Designing a minibinder for an Antrihabitans AMP-binding protein

A tryptophan sits on a helix at the heart of this site on an AMP-binding protein from Antrihabitans, with leucines and arginines nearby. A 63-residue minibinder faces it with its second and third helices. All structures and binding effects here are computational predictions, with no experimental measurements behind them.

Target: MTRPSDIDRRSNQLARMLIAYGVGPGVSVVLALGGRGESVLAHRAVAKLGGDVVHIDPLMPRDRILATIANARADLGITIAPYSAPLPSSVHWLELDNPDIERECDEQWPGPLTVRDRGGALWARSLAELRWSAPEQHGIIEGA

Starting binder: SESKYRREIDELLREIRRRKRKSGGKGRKFFARLAELVEELLDMPEDLQKKGIAAVRRLLASV

In silico complex, binder last:
Amino acid sequence: MTRPSDIDRRSNQLARMLIAYGVGPGVSVVLALGGRGESVLAHRAVAKLGGDVVHIDPLMPRDRILATIANARADLGITIAPYSAPLPSSVHWLELDNPDIERECDEQWPGPLTVRDRGGALWARSLAELRWSAPEQHGIIEGA
Amino acid sequence: SESKYRREIDELLREIRRRKRKSGGKGRKFFARLAELVEELLDMPEDLQKKGIAAVRRLLASV
């Protein structure tokens, strides 16, 4: 009998944590994790919430990183501390190796996502849609 | 019985309503919709309320 992998259970925990960061169906999340195992974990977690994954290489030219983020309309990303220095501050970066993030993730139930978790993810999508329509601080009010 | 996050949600609603009053046009619609979403948290389990509060606070810090 095959038991769920440790990666599957960990991705359930990460997915539950990501609801608090507004990840839900159709929300783009940028992964700056290279080819690391953390990239697989984060991809699974975002996918379990119905989100879209956009990969970047932290070593590519900054203009290309910025263009990729803008095209995805992403305001949330996942990385690790060693990769964070060249990453643009226009995105809120979650560092998976941050002890506070690790602890928050560890507190989540590792079982399969439930219908209530899906309701949370749908709520998070509604919040993300509202965030995308956020008013310009000044200027064009009608077009925002 | 009563959710331990009820006070935090009420505080968020008061802040959002304050910002709505200071806004015009699109801003008023934005904060009105945000208040509706925060009110929806009252019907959710406590763990989702905690997560929703965190997401709303992050959004408010960015606008």

The tryptophan is the target's W123. Each design makes two swaps in the binder, working from the best design so far, which is at first the starting binder.

Problem: Do G25A and K51R reduce predicted binding to the target?

Solution: Yes, they reduce it. Binder position 25, in a loop, makes no lasting contact as either residue. On the third helix, K51 lies against target I19 and A20 and hydrogen-bonds to Q108 and the R16 backbone. Arginine keeps the charge but only grazes target R16, Q108 and D117, and binder R58 loses its packing on target Y21. The broader arginine tip may fit poorly, though G25A could also contribute.

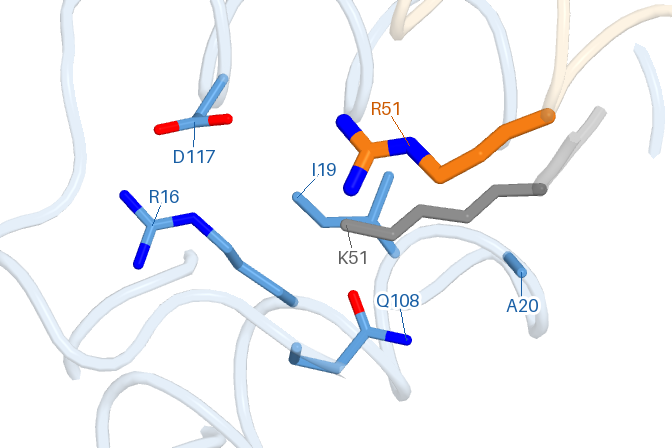
K51R near target R16, I19, A20, Q108 and D117, with the old side chain gray, the new one orange and target residues blue. Only one of the repeated predictions is pictured each time, with dashes for its possible hydrogen bonds; only those that persist from model to model count as bonds in the text.

Problem: Weaker or stronger in the model: the binder with L37E and K51R?

Solution: Much weaker, and no reliable placement emerges. L37, on the second helix, nestles among target W123, S126, L127 and L130, and its backbone hydrogen-bonds to W123. Glutamate puts a charge in this greasy patch, probably compounding any cost of K51R.

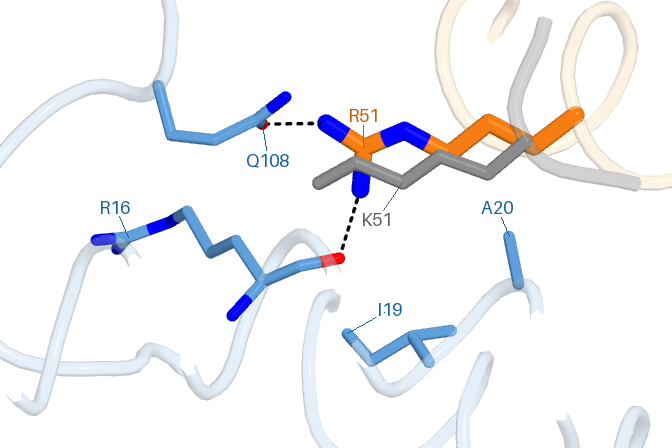
K51R beside target R16, I19, A20 and Q108.

Problem: True or false: with R33H and L41I, the binder is predicted to bind less well than the best design so far.

Solution: True, it binds less well in the model. Both sit on the second helix, where histidine still rests on target L130, as arginine did, and isoleucine replaces leucine against W123. These contacts do not explain the decline.

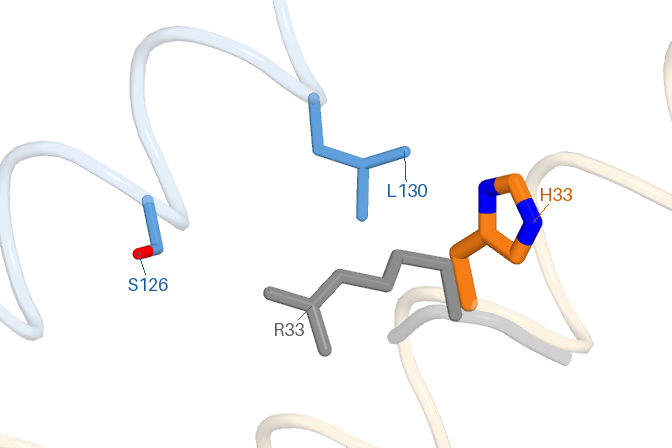
R33H beside target S126 and L130.

Problem: If we make R6E and E8M, do we lose predicted affinity?

Solution: No, we gain it, and both swaps carry forward. They lie on the first helix, with no persistent target contact before or after. Any benefit is presumably indirect, perhaps through the binder's own fold.

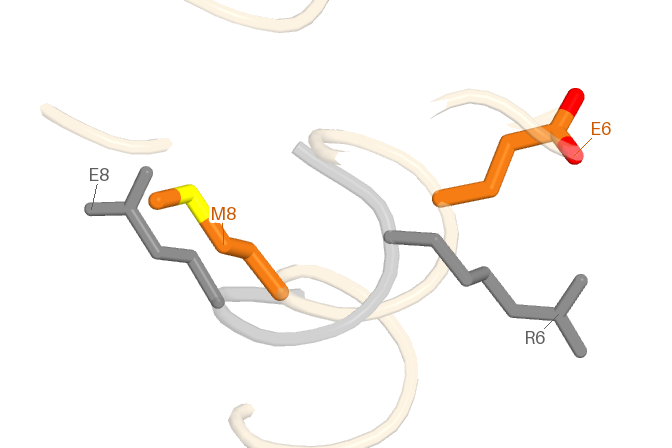
R6E and E8M, with no target residue close enough to be drawn.

Problem: Do L41I and V56A reduce modelled binding?

Solution: No, they increase it, giving a new best design so far. I41 keeps the leucine's contact with target W123. On the third helix, V56 presses on target W123 and L127, whereas alanine only brushes them. Binder A55 regains a backbone hydrogen bond to target A20 seen in the starting design. A smaller residue may let the helix settle, but neither swap is tested alone, and L41I also appears in an earlier losing pair.

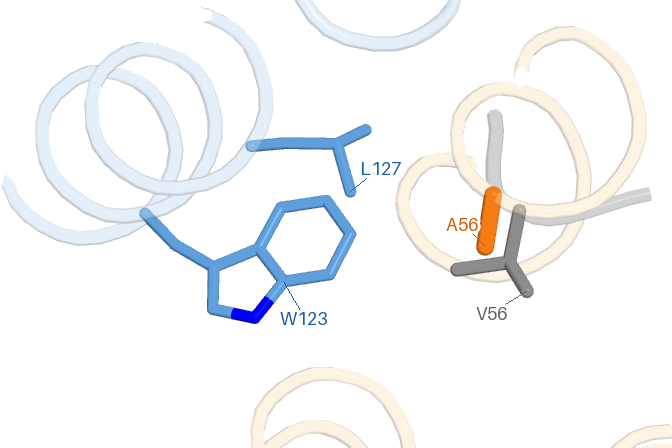
V56A beside target W123 and L127.

Problem: Weaker or stronger, by prediction: the binder with K26W and M44L?

Solution: Far weaker. On the second helix, tryptophan adds target A134 to the lysine's contact with P135, and in the loop after that helix, leucine meets W123 as methionine did. Yet the binder shifts: its L48 leaves target R116 and G120, and its K51 loses the bond to the R16 backbone. Extra contact at the edge apparently cannot offset those losses.

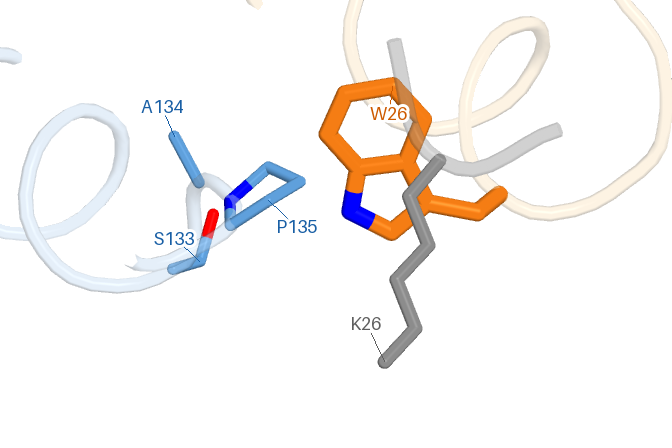
K26W near target S133, A134 and P135.

Problem: True or false: L34I and E40D leave the binder with lower predicted affinity than the best design so far.

Solution: True, much lower. On the second helix, L34 sits against target L130, while isoleucine only skims L127 and L130. Position 40 hardly reaches target W123 with either acid. Isoleucine branches nearer the backbone and may pack poorly here, and both new residues are less favorable in helices.

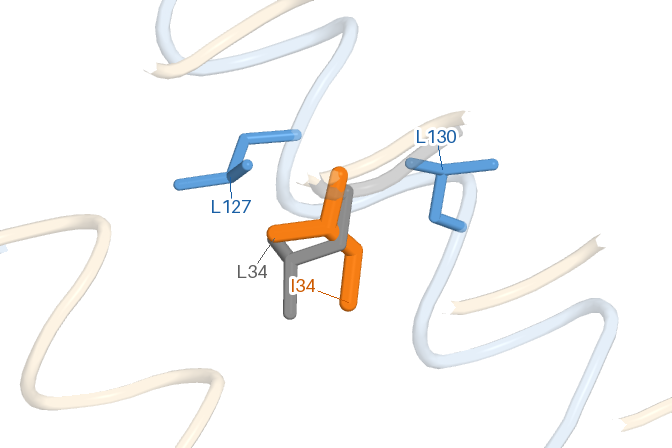
L34I beside target L127 and L130.

Problem: If we make R58E and L59T, does computed affinity fall?

Solution: Yes, steeply. On the third helix, R58 lies along target Y21 and hydrogen-bonds to the A20 backbone; glutamate trades these for a salt bridge with R131. Threonine keeps the contacts of L59 with target L127 and R131 and adds a hydrogen bond to R131, but loses L130. Binder L48 also leaves target G120, and K51 lets go of I19 and the R16 backbone. The new polar bonds seem poor compensation.

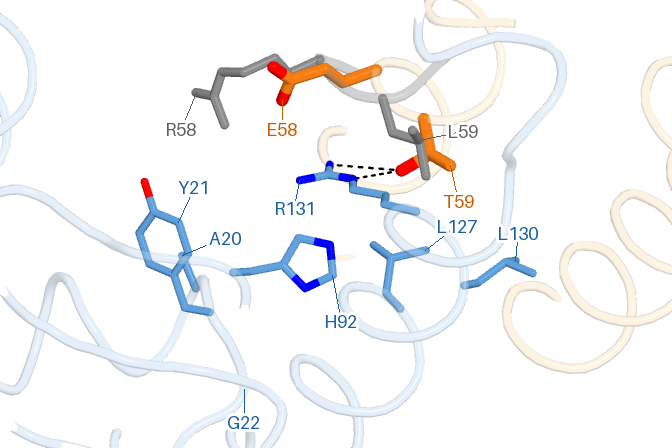
R58E and L59T among target A20, Y21, H92, L127, L130 and R131.

Problem: Do L37P and P45I reduce predicted binding?

Solution: Yes, severely, leaving no dependable arrangement on the target. Proline lacks a backbone amide hydrogen and likely distorts the helix where L37 meets target W123. P45I also replaces a rigid loop residue that rests on target R116.

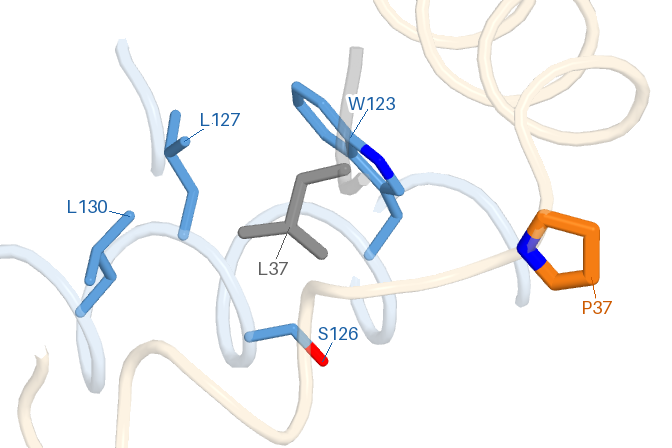
L37P laid onto the earlier design's pose, beside target W123, S126, L127 and L130.

Problem: Weaker or stronger in the model: the binder with L37W and L48W?

Solution: Much weaker, with its position on the target uncertain. L37 fills the patch beside target W123, and L48, on the third helix, fits against target I19, R116 and G120. Tryptophan is hydrophobic too, but may be too bulky at either place.

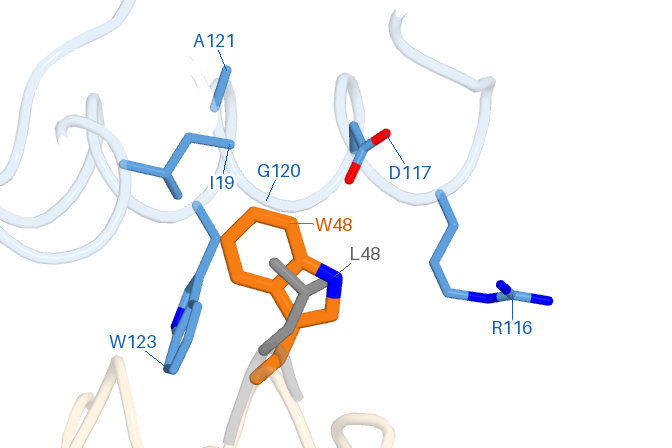
L48W near target I19, R116, D117, G120 and W123.

Problem: True or false: with L37F and A55M, predicted binding falls below that of the best design so far.

Solution: True, far below, and no trustworthy complex forms. Phenylalanine puts a rigid ring where L37 fits. A55 touches target W123 and bonds backbone to backbone with A20, a close approach that may leave no room for methionine.

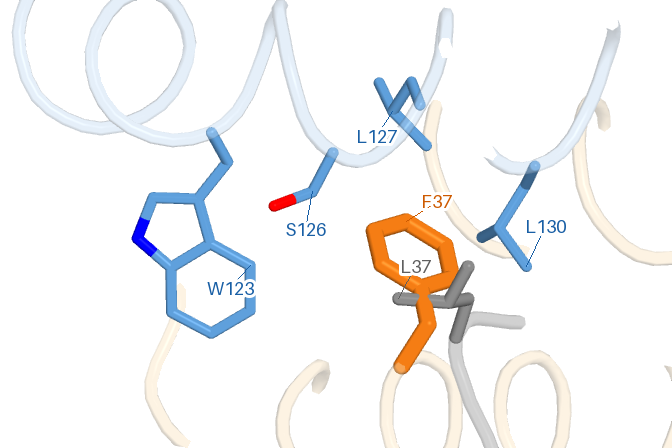
L37F beside target W123, S126, L127 and L130.

Problem: If we make L48F and L59I, do we lose modelled affinity?

Solution: Yes, a great deal. F48 keeps target R116 and reaches D117 but gives up I19 and G120. I59 keeps target L127 and R131 but loses L130. The binder moves, separating its K51 from target I19 and breaking the bond from its A55 to target A20. Shape seems to matter as well as hydrophobicity.

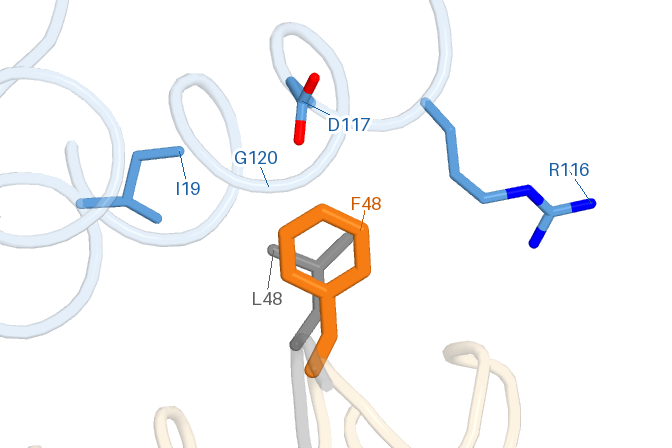
L48F beside target I19, R116, D117 and G120.

Problem: Do L48D and S62N reduce predicted binding?

Solution: Yes, greatly. Position 62, near the binder's end, stays without a regular partner. Aspartate at 48 scarcely reaches target R116 and abandons I19 and G120. The binder shifts, and its K51 loses target I19 and both hydrogen bonds. A short acid probably cannot replace leucine's packing, especially near the target's acidic D117.

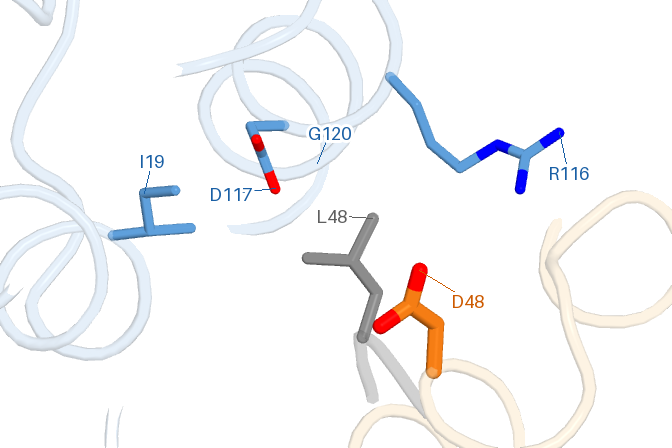
L48D beside target I19, R116, D117 and G120.

Problem: Weaker or stronger, as computed: the binder with R33F and L37F?

Solution: Far weaker, with no convincing placement. R33 and L37 lie a helical turn apart and both touch target L130. Two rings there may crowd the surface, though this second loss with L37F still does not separate it from its partner.

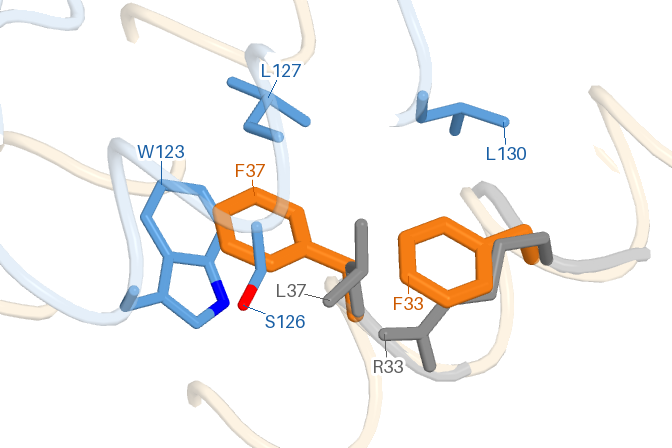
R33F and L37F laid onto the earlier design's pose, beside target W123, S126, L127 and L130.

Problem: True or false: with R33Y and L34I, the binder is expected to bind less well than the best design so far.

Solution: True, much less well by prediction, and its placement is unresolved. Both original residues lean on target L130. A stiff ring replacing flexible arginine, next to isoleucine's different branching, may spoil that shared contact.

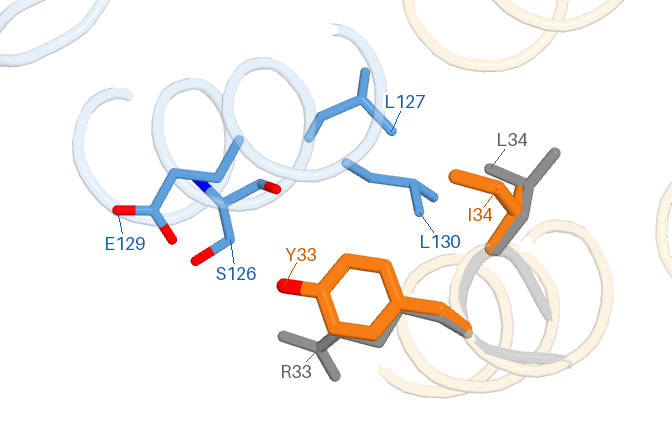
R33Y and L34I laid onto the earlier design's pose, near target S126, L127, E129 and L130.

Problem: If we make K51H and G52W, do we lose predicted affinity?

Solution: Yes, heavily, and the model finds no credible fit. Histidine probably lacks lysine's reach to target Q108 and the R16 backbone. G52 just brushes target W123, so a tryptophan there may wedge the proteins apart.

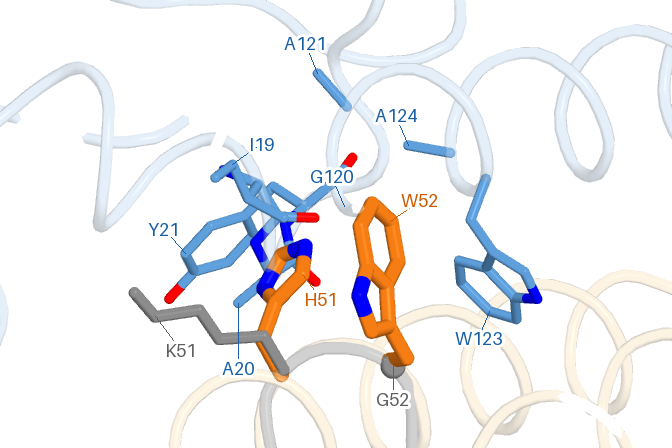
K51H and G52W laid onto the earlier design's pose, near target I19, A20, Y21, G120 and W123.

The best design overall carries R6E, E8M, L41I and V56A. It is predicted to bind far better than the starting binder, with a confidently modelled interface.

Final binder: SESKYERMIDELLREIRRRKRKSGGKGRKFFARLAELVEEILDMPEDLQKKGIAAARRLLASV

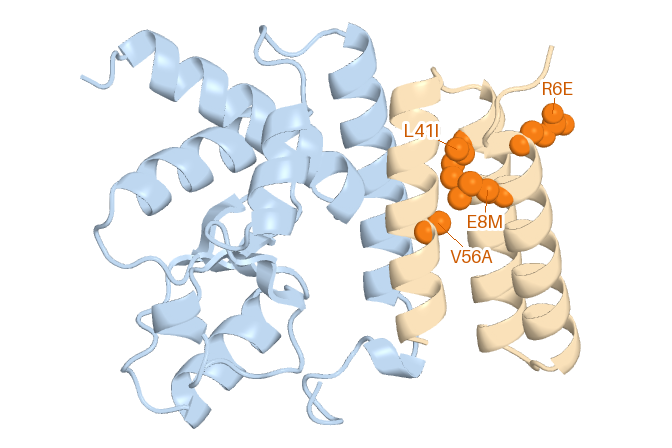
The final complex, with the target pale blue, the binder pale orange and side chains that differ from the start as orange spheres.

The predictions favor a snug hydrophobic face over target W123, L127 and L130: leucines at binder positions 34, 37 and 59, supported by F30, R33, I41 and M44. Toward target I19, A20 and Y21, they favor leucine at 48, lysine at 51 for its reach and hydrogen bonds, and arginine at 58. Small residues at 52, 55 and 56 appear to let the third helix sit close.

They disfavor rings at 33, 37 and 48, acids at 37 and 48, proline at 37, isoleucine at 34, bulk at 52 and 55, and trading packing for polar bonds to target R131. Because swaps come in pairs, each preference is an inference. The models favor preserving the central fit while exploring modest changes beside it and on the first helix.